Q: The target is the stress responsive A/B barrel domain from Thorsellia.

Target sequence: MIRHIVLFRLHEFADGFDKNTNIERVKAALLACKSLPGIEKFEVITAKDGLEATMDVLLDTVFTDKSALDAYQVAPIHQEAVELIGKVRSARECFDYEI

Starting minibinder sequence: QPPALDPELMDALSAAELARFMIIYRMYRFYPGALTPEELALARRVLRRRFGVDPDAAEDIHVDPEPMSPAELAEQARMLRQILAEELNQ

A: The structures and binding effects here are all model predictions, so experiments might show something different.

Q: Does the binder edit Met79Leu lose or gain affinity relative to its parent, the starting design?

A: Neither, by prediction. In binder helix 4, Met79 lies against target Arg9, Thr54 and Met55, whereas the shorter leucine keeps only Thr54. The extra reach seems dispensable, and the parent stays.

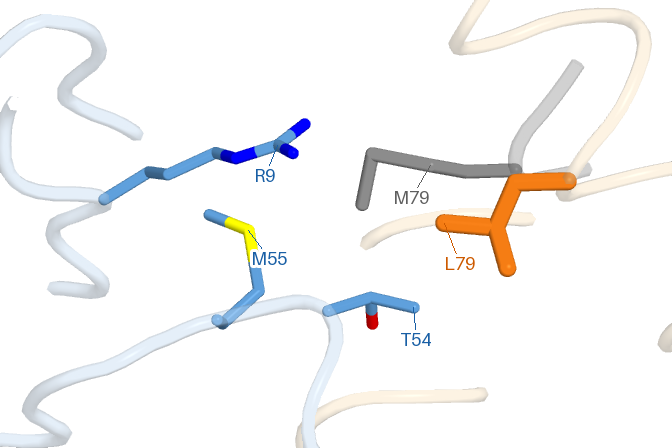
Met79Leu, with the old side chain in gray, the new one in orange, and target Arg9, Thr54 and Met55 in blue. Only one of the repeated predictions is pictured each time, with dashes for its possible hydrogen bonds; the text goes by what most predictions agree on, which may be fewer bonds.

Q: Does Asp11Trp hurt binding?

A: No, predicted binding is essentially unchanged. Asp11, in binder helix 1, only grazes target Arg3, while tryptophan covers Arg3, Lys41, Val62 and Ile99. Packing lost at target Leu58 and Glu52 may offset that gain. The edit is not kept.

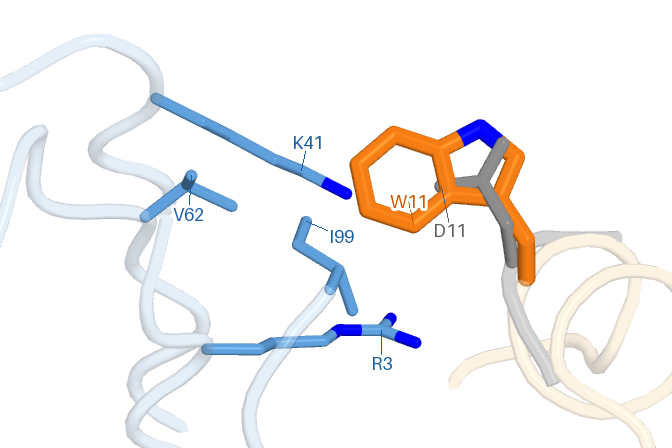
Asp11Trp with target Arg3, Lys41, Val62 and Ile99.

Q: Does Arg20Lys compromise recognition of the target?

A: No, modelled recognition is unaffected. Arg20, in binder helix 2, forms a salt bridge with target Glu52, which lysine hardly reaches. That pairing apparently contributes little, and the parent stands.

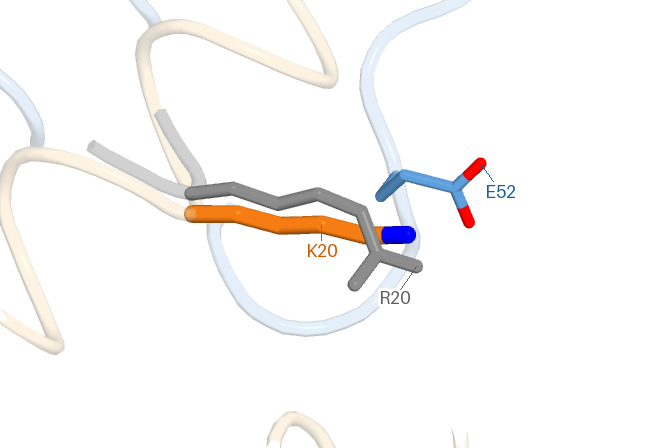
Arg20Lys beside target Glu52.

Q: What would you expect His62Lys to do to the strength of binding?

A: Probably strengthen it. This binder loop residue keeps its backbone hydrogen bond to the backbone of target Asp96, though histidine's packing there goes. Binder Asp64 gains a salt bridge with target Arg92, and a positive charge may also suit the acidic Asp96 nearby. This mutant becomes the parent.

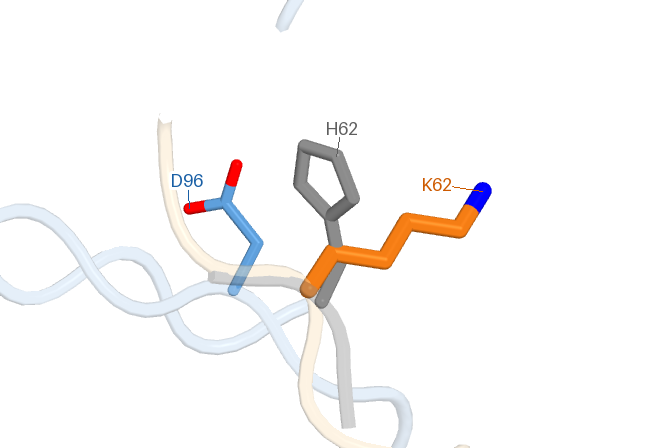
His62Lys beside target Asp96.

Q: Does Met10Ile lose or gain affinity relative to this new parent?

A: It is predicted to lose affinity. Both residues touch target Tyr97 from binder helix 1, but the hydrogen bond from Met10's backbone to target Arg3 disappears. Isoleucine branches close to the backbone and may sit less comfortably in the helix. Methionine stays.

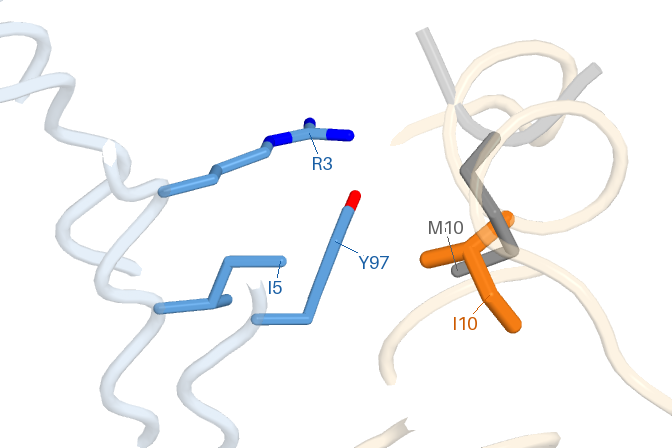
Met10Ile with target Arg3, Ile5 and Tyr97.

Q: Does Pro7Arg hurt binding?

A: No, computed binding is about the same. Binder Pro7 only brushes target Glu98 and Ile99. Arginine lies along both and Tyr97, and hydrogen bonds to the Glu98 backbone. The cost of ordering a flexible side chain may cancel those gains. Proline stays.

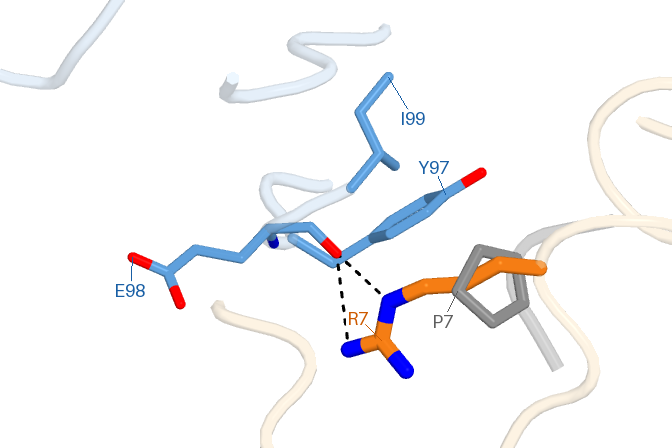
Pro7Arg with target Tyr97, Glu98 and Ile99.

Q: Does Arg26Met compromise recognition?

A: No, predicted recognition improves. In binder helix 2, methionine gives up arginine's hydrogen bond to the backbone of target Arg92 but still rests on Glu93 and Phe95. A nonpolar chain plausibly suits that aromatic ring better.

Elsewhere, binder Pro7 meets target Tyr97, binder Met10 reaches target Phe95, and binder Asp11 forms a salt bridge with target Arg3, although binder Leu5, Leu18 and Phe21 lose contacts. The parent is now Arg26Met/His62Lys.

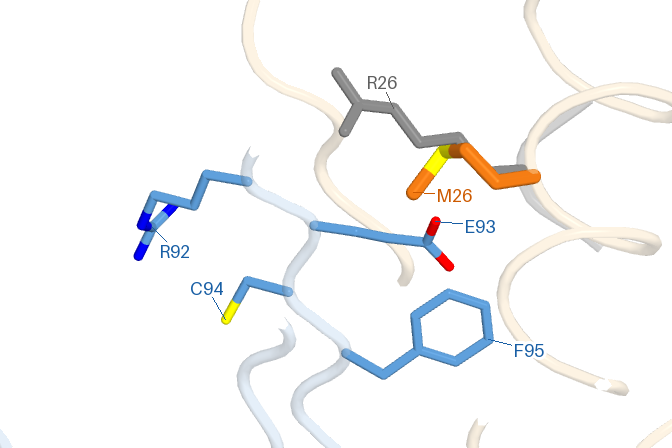
Arg26Met with target Arg92, Glu93, Cys94 and Phe95.

Q: What would you expect Met10Ile to do in this background?

A: Probably weaken binding again. Isoleucine keeps target Tyr97 but loses both the backbone hydrogen bond to Arg3 and the newly acquired contact with Phe95. The repeat suggests that this position prefers a long, unbranched chain, and the edit is dropped.

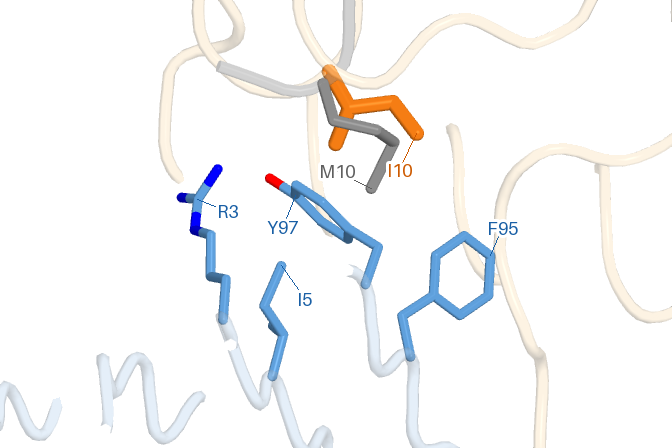
Met10Ile with target Arg3, Ile5, Phe95 and Tyr97.

Q: Does the Met22Ile mutant lose or gain affinity?

A: It loses predicted affinity. From binder helix 2, Met22 spans target Ile5, Leu7, Glu93 and Phe95, all on strands. Isoleucine retains the hydrophobic partners but misses Glu93, so reach seems to matter as well as nonpolar character. The parent is retained.

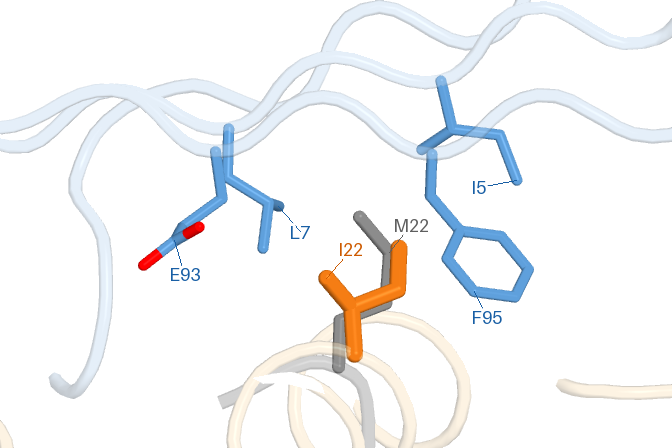
Met22Ile with target Ile5, Leu7, Glu93 and Phe95.

Q: Does Leu18Trp hurt binding?

A: Yes, predicted binding suffers badly. Binder Leu18 sits on target Ile5, and tryptophan adds Arg3, Leu58, Phe95 and Tyr97. However, binder Ala19, Met22 and Ile23 lose target Leu7, Ile5 and Met55, respectively. The bulky ring probably props helix 2 away from the sheet. Leucine stays.

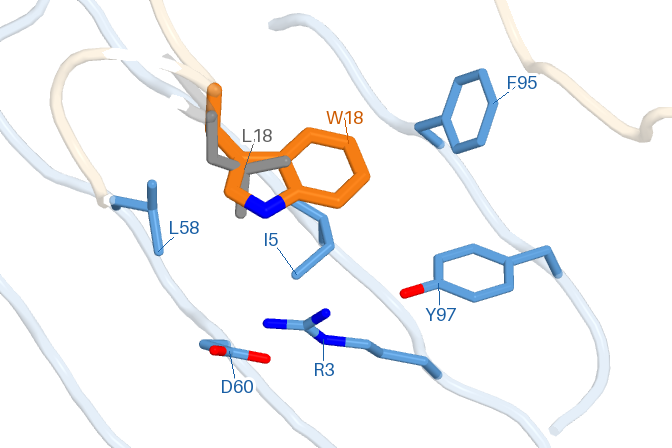
Leu18Trp with target Arg3, Ile5, Leu58, Asp60, Phe95 and Tyr97.

Q: Does Asp11Asn compromise recognition of the target?

A: Yes, modelled recognition is compromised. In this parent, binder Asp11 has a salt bridge with target Arg3 and a hydrogen bond to Tyr97. Asparagine hydrogen bonds to both but lacks the charge, which is the likely cost. The tolerated tryptophan came before that bridge had formed. Aspartate stays.

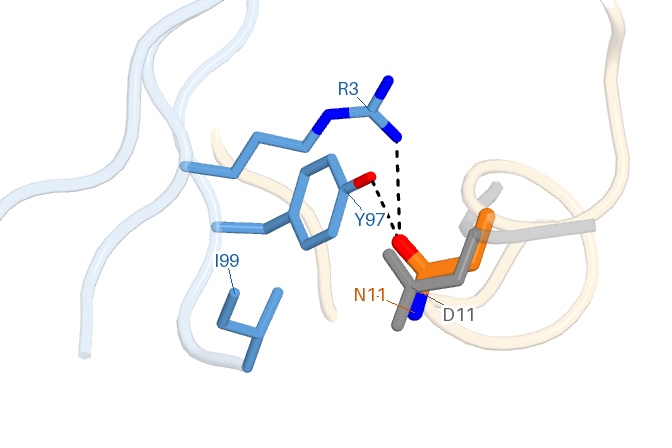
Asp11Asn with target Arg3, Tyr97 and Ile99.

Q: What would you expect Ile61Leu to do to binding, if anything?

A: Probably weaken it. Ile61, in a binder loop, touches target Tyr97, and leucine touches both Tyr97 and Phe95. The contacts do not explain the decline, and the edit is left out.

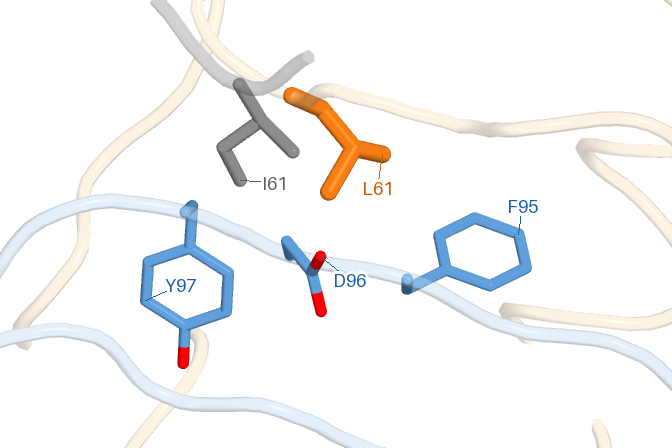
Ile61Leu with target Phe95, Asp96 and Tyr97.

Q: Does Glu66Asp lose or gain affinity relative to the parent?

A: Its computed affinity falls. Binder loop residue Glu66 forms a salt bridge with target Arg92. Aspartate still touches that arginine but, one carbon shorter, apparently cannot complete the pair. Binder Asp11 also loses its bonds to target Arg3 and Tyr97. Glutamate stays.

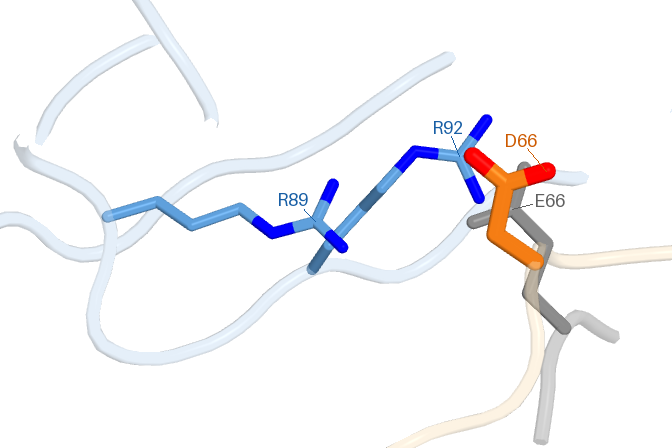
Glu66Asp with target Arg89 and Arg92, the old binder laid onto the new pose.

Q: Does Tyr25Trp hurt binding?

A: Yes, the predicted loss is large. Either ring in binder helix 2 lies against target Phe95, so the local contacts explain little. The larger ring may shift the pose: binder Pro7, Met10 and Asp11 lose the contacts that came with Arg26Met, while Leu5, Leu18 and Phe21 regain theirs. Tyrosine stays.

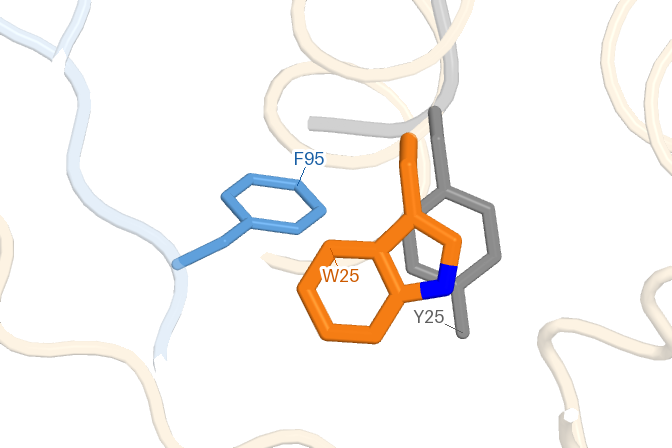
Tyr25Trp beside target Phe95.

Q: Does Ala15Met compromise recognition?

A: Yes, severely in the model. Ala15, in binder helix 2, nestles against target Ile45, and methionine finds no additional partner. Binder Pro7, Met10 and Asp11 again lose contacts, suggesting that the binder must move to fit the longer chain. The edit is dropped.

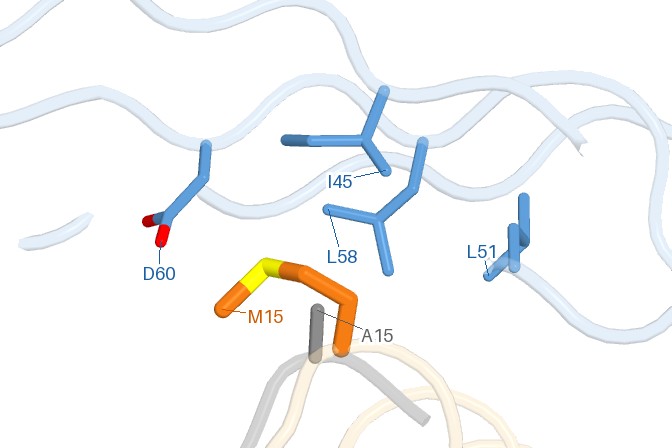
Ala15Met with target Ile45, Leu51, Leu58 and Asp60.

Q: What would you expect Ala19Leu to do to the strength of binding?

A: Probably weaken it greatly. Binder Ala19 faces target Leu7, and leucine also reaches the target loop residues Leu51 and Met55. Yet the same binder helix 1 contacts are lost. As at position 15, one helical turn away, there seems to be little spare room. Alanine stays.

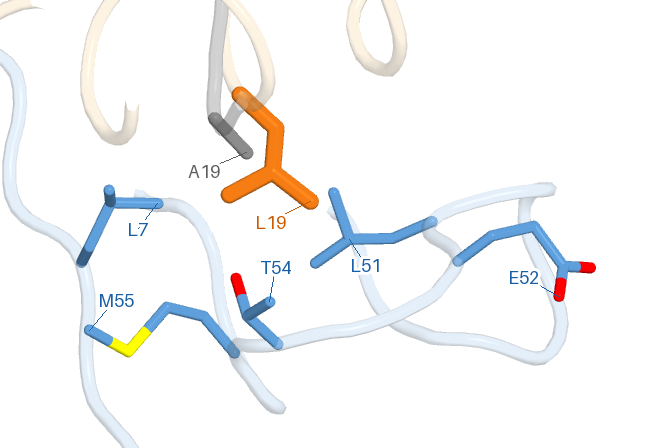
Ala19Leu with target Leu7, Leu51, Glu52, Thr54 and Met55.

Q: Does the Asp64Ile mutant lose or gain affinity?

A: It is expected to lose affinity. Either residue in this binder loop only skims target Cys94. The effect may be indirect, since binder Asp11 loses its hydrogen bond to target Tyr97, and binder Arg20 its salt bridge with target Glu52. The parent stands.

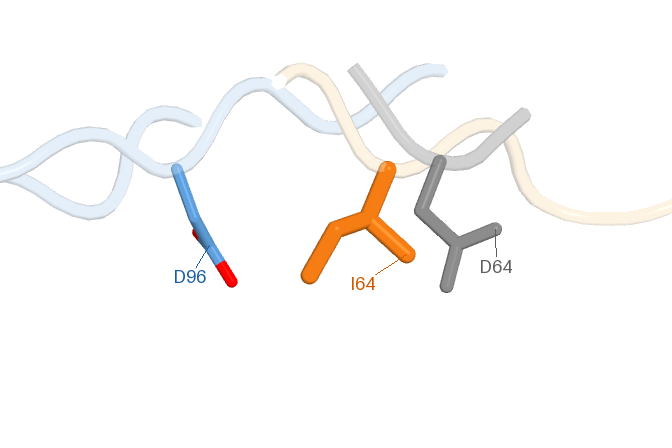
Asp64Ile with target Asp96.

Q: Does Asp64Phe hurt binding?

A: Yes, predicted binding weakens. Like aspartate, phenylalanine scarcely meets target Cys94, and no other contact changes to explain the result. With isoleucine also disfavored, this loop position may prefer a polar or negative side chain. Aspartate stays.

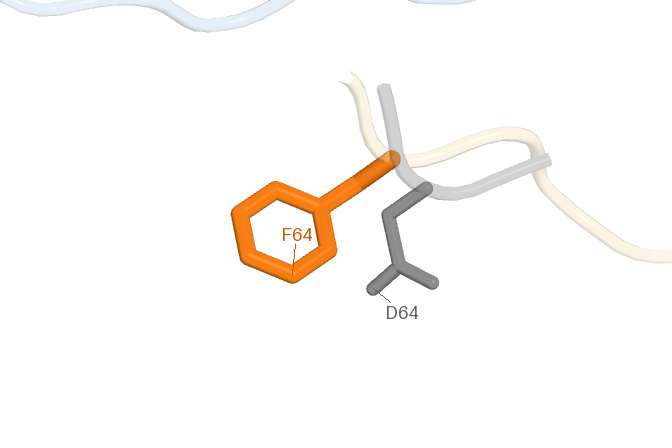
Asp64Phe, with no target residue close enough to be drawn.

Q: Which design is best overall?

A: Arg26Met/His62Lys, which is predicted to bind far better than the starting design and has a confidently modelled interface.

Final sequence: QPPALDPELMDALSAAELARFMIIYMMYRFYPGALTPEELALARRVLRRRFGVDPDAAEDIKVDPEPMSPAELAEQARMLRQILAEELNQ

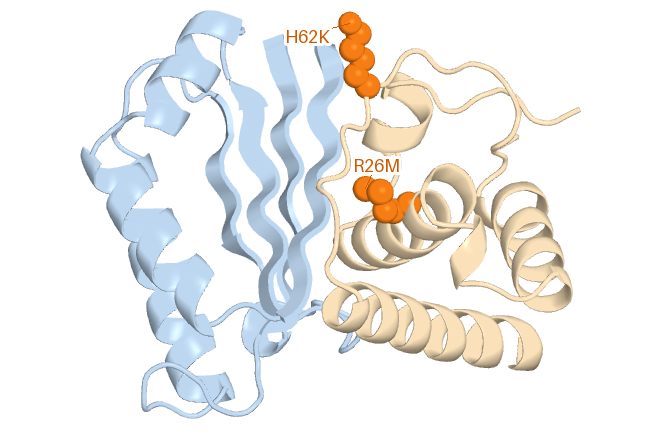
The whole final complex, with the target in pale blue, the binder in pale orange, and the Arg26Met/His62Lys side chains as orange spheres.

Q: What does this target want from a binder?

A: The predictions favor a helix fitted closely to the hydrophobic strand surface of target Ile5, Leu7, Ile45 and Phe95. On the binder, that means small alanines at 15 and 19, leucine at 18, tyrosine at 25, and flexible, nonpolar methionines at 22 and 26, supported by Met10 from helix 1.

Around that core, they favor binder Ile61 against target Tyr97, lysine at binder position 62, and acidic binder residues that reach target arginines: Asp11 for Arg3 and Glu66 for Arg92.

They weigh most heavily against added bulk at binder positions 15, 18, 19 and 25. They also disfavor isoleucine at 10 or 22 and hydrophobic replacements for Asp64. Touching more of the target does not by itself improve predicted binding, especially when the existing fit is disturbed.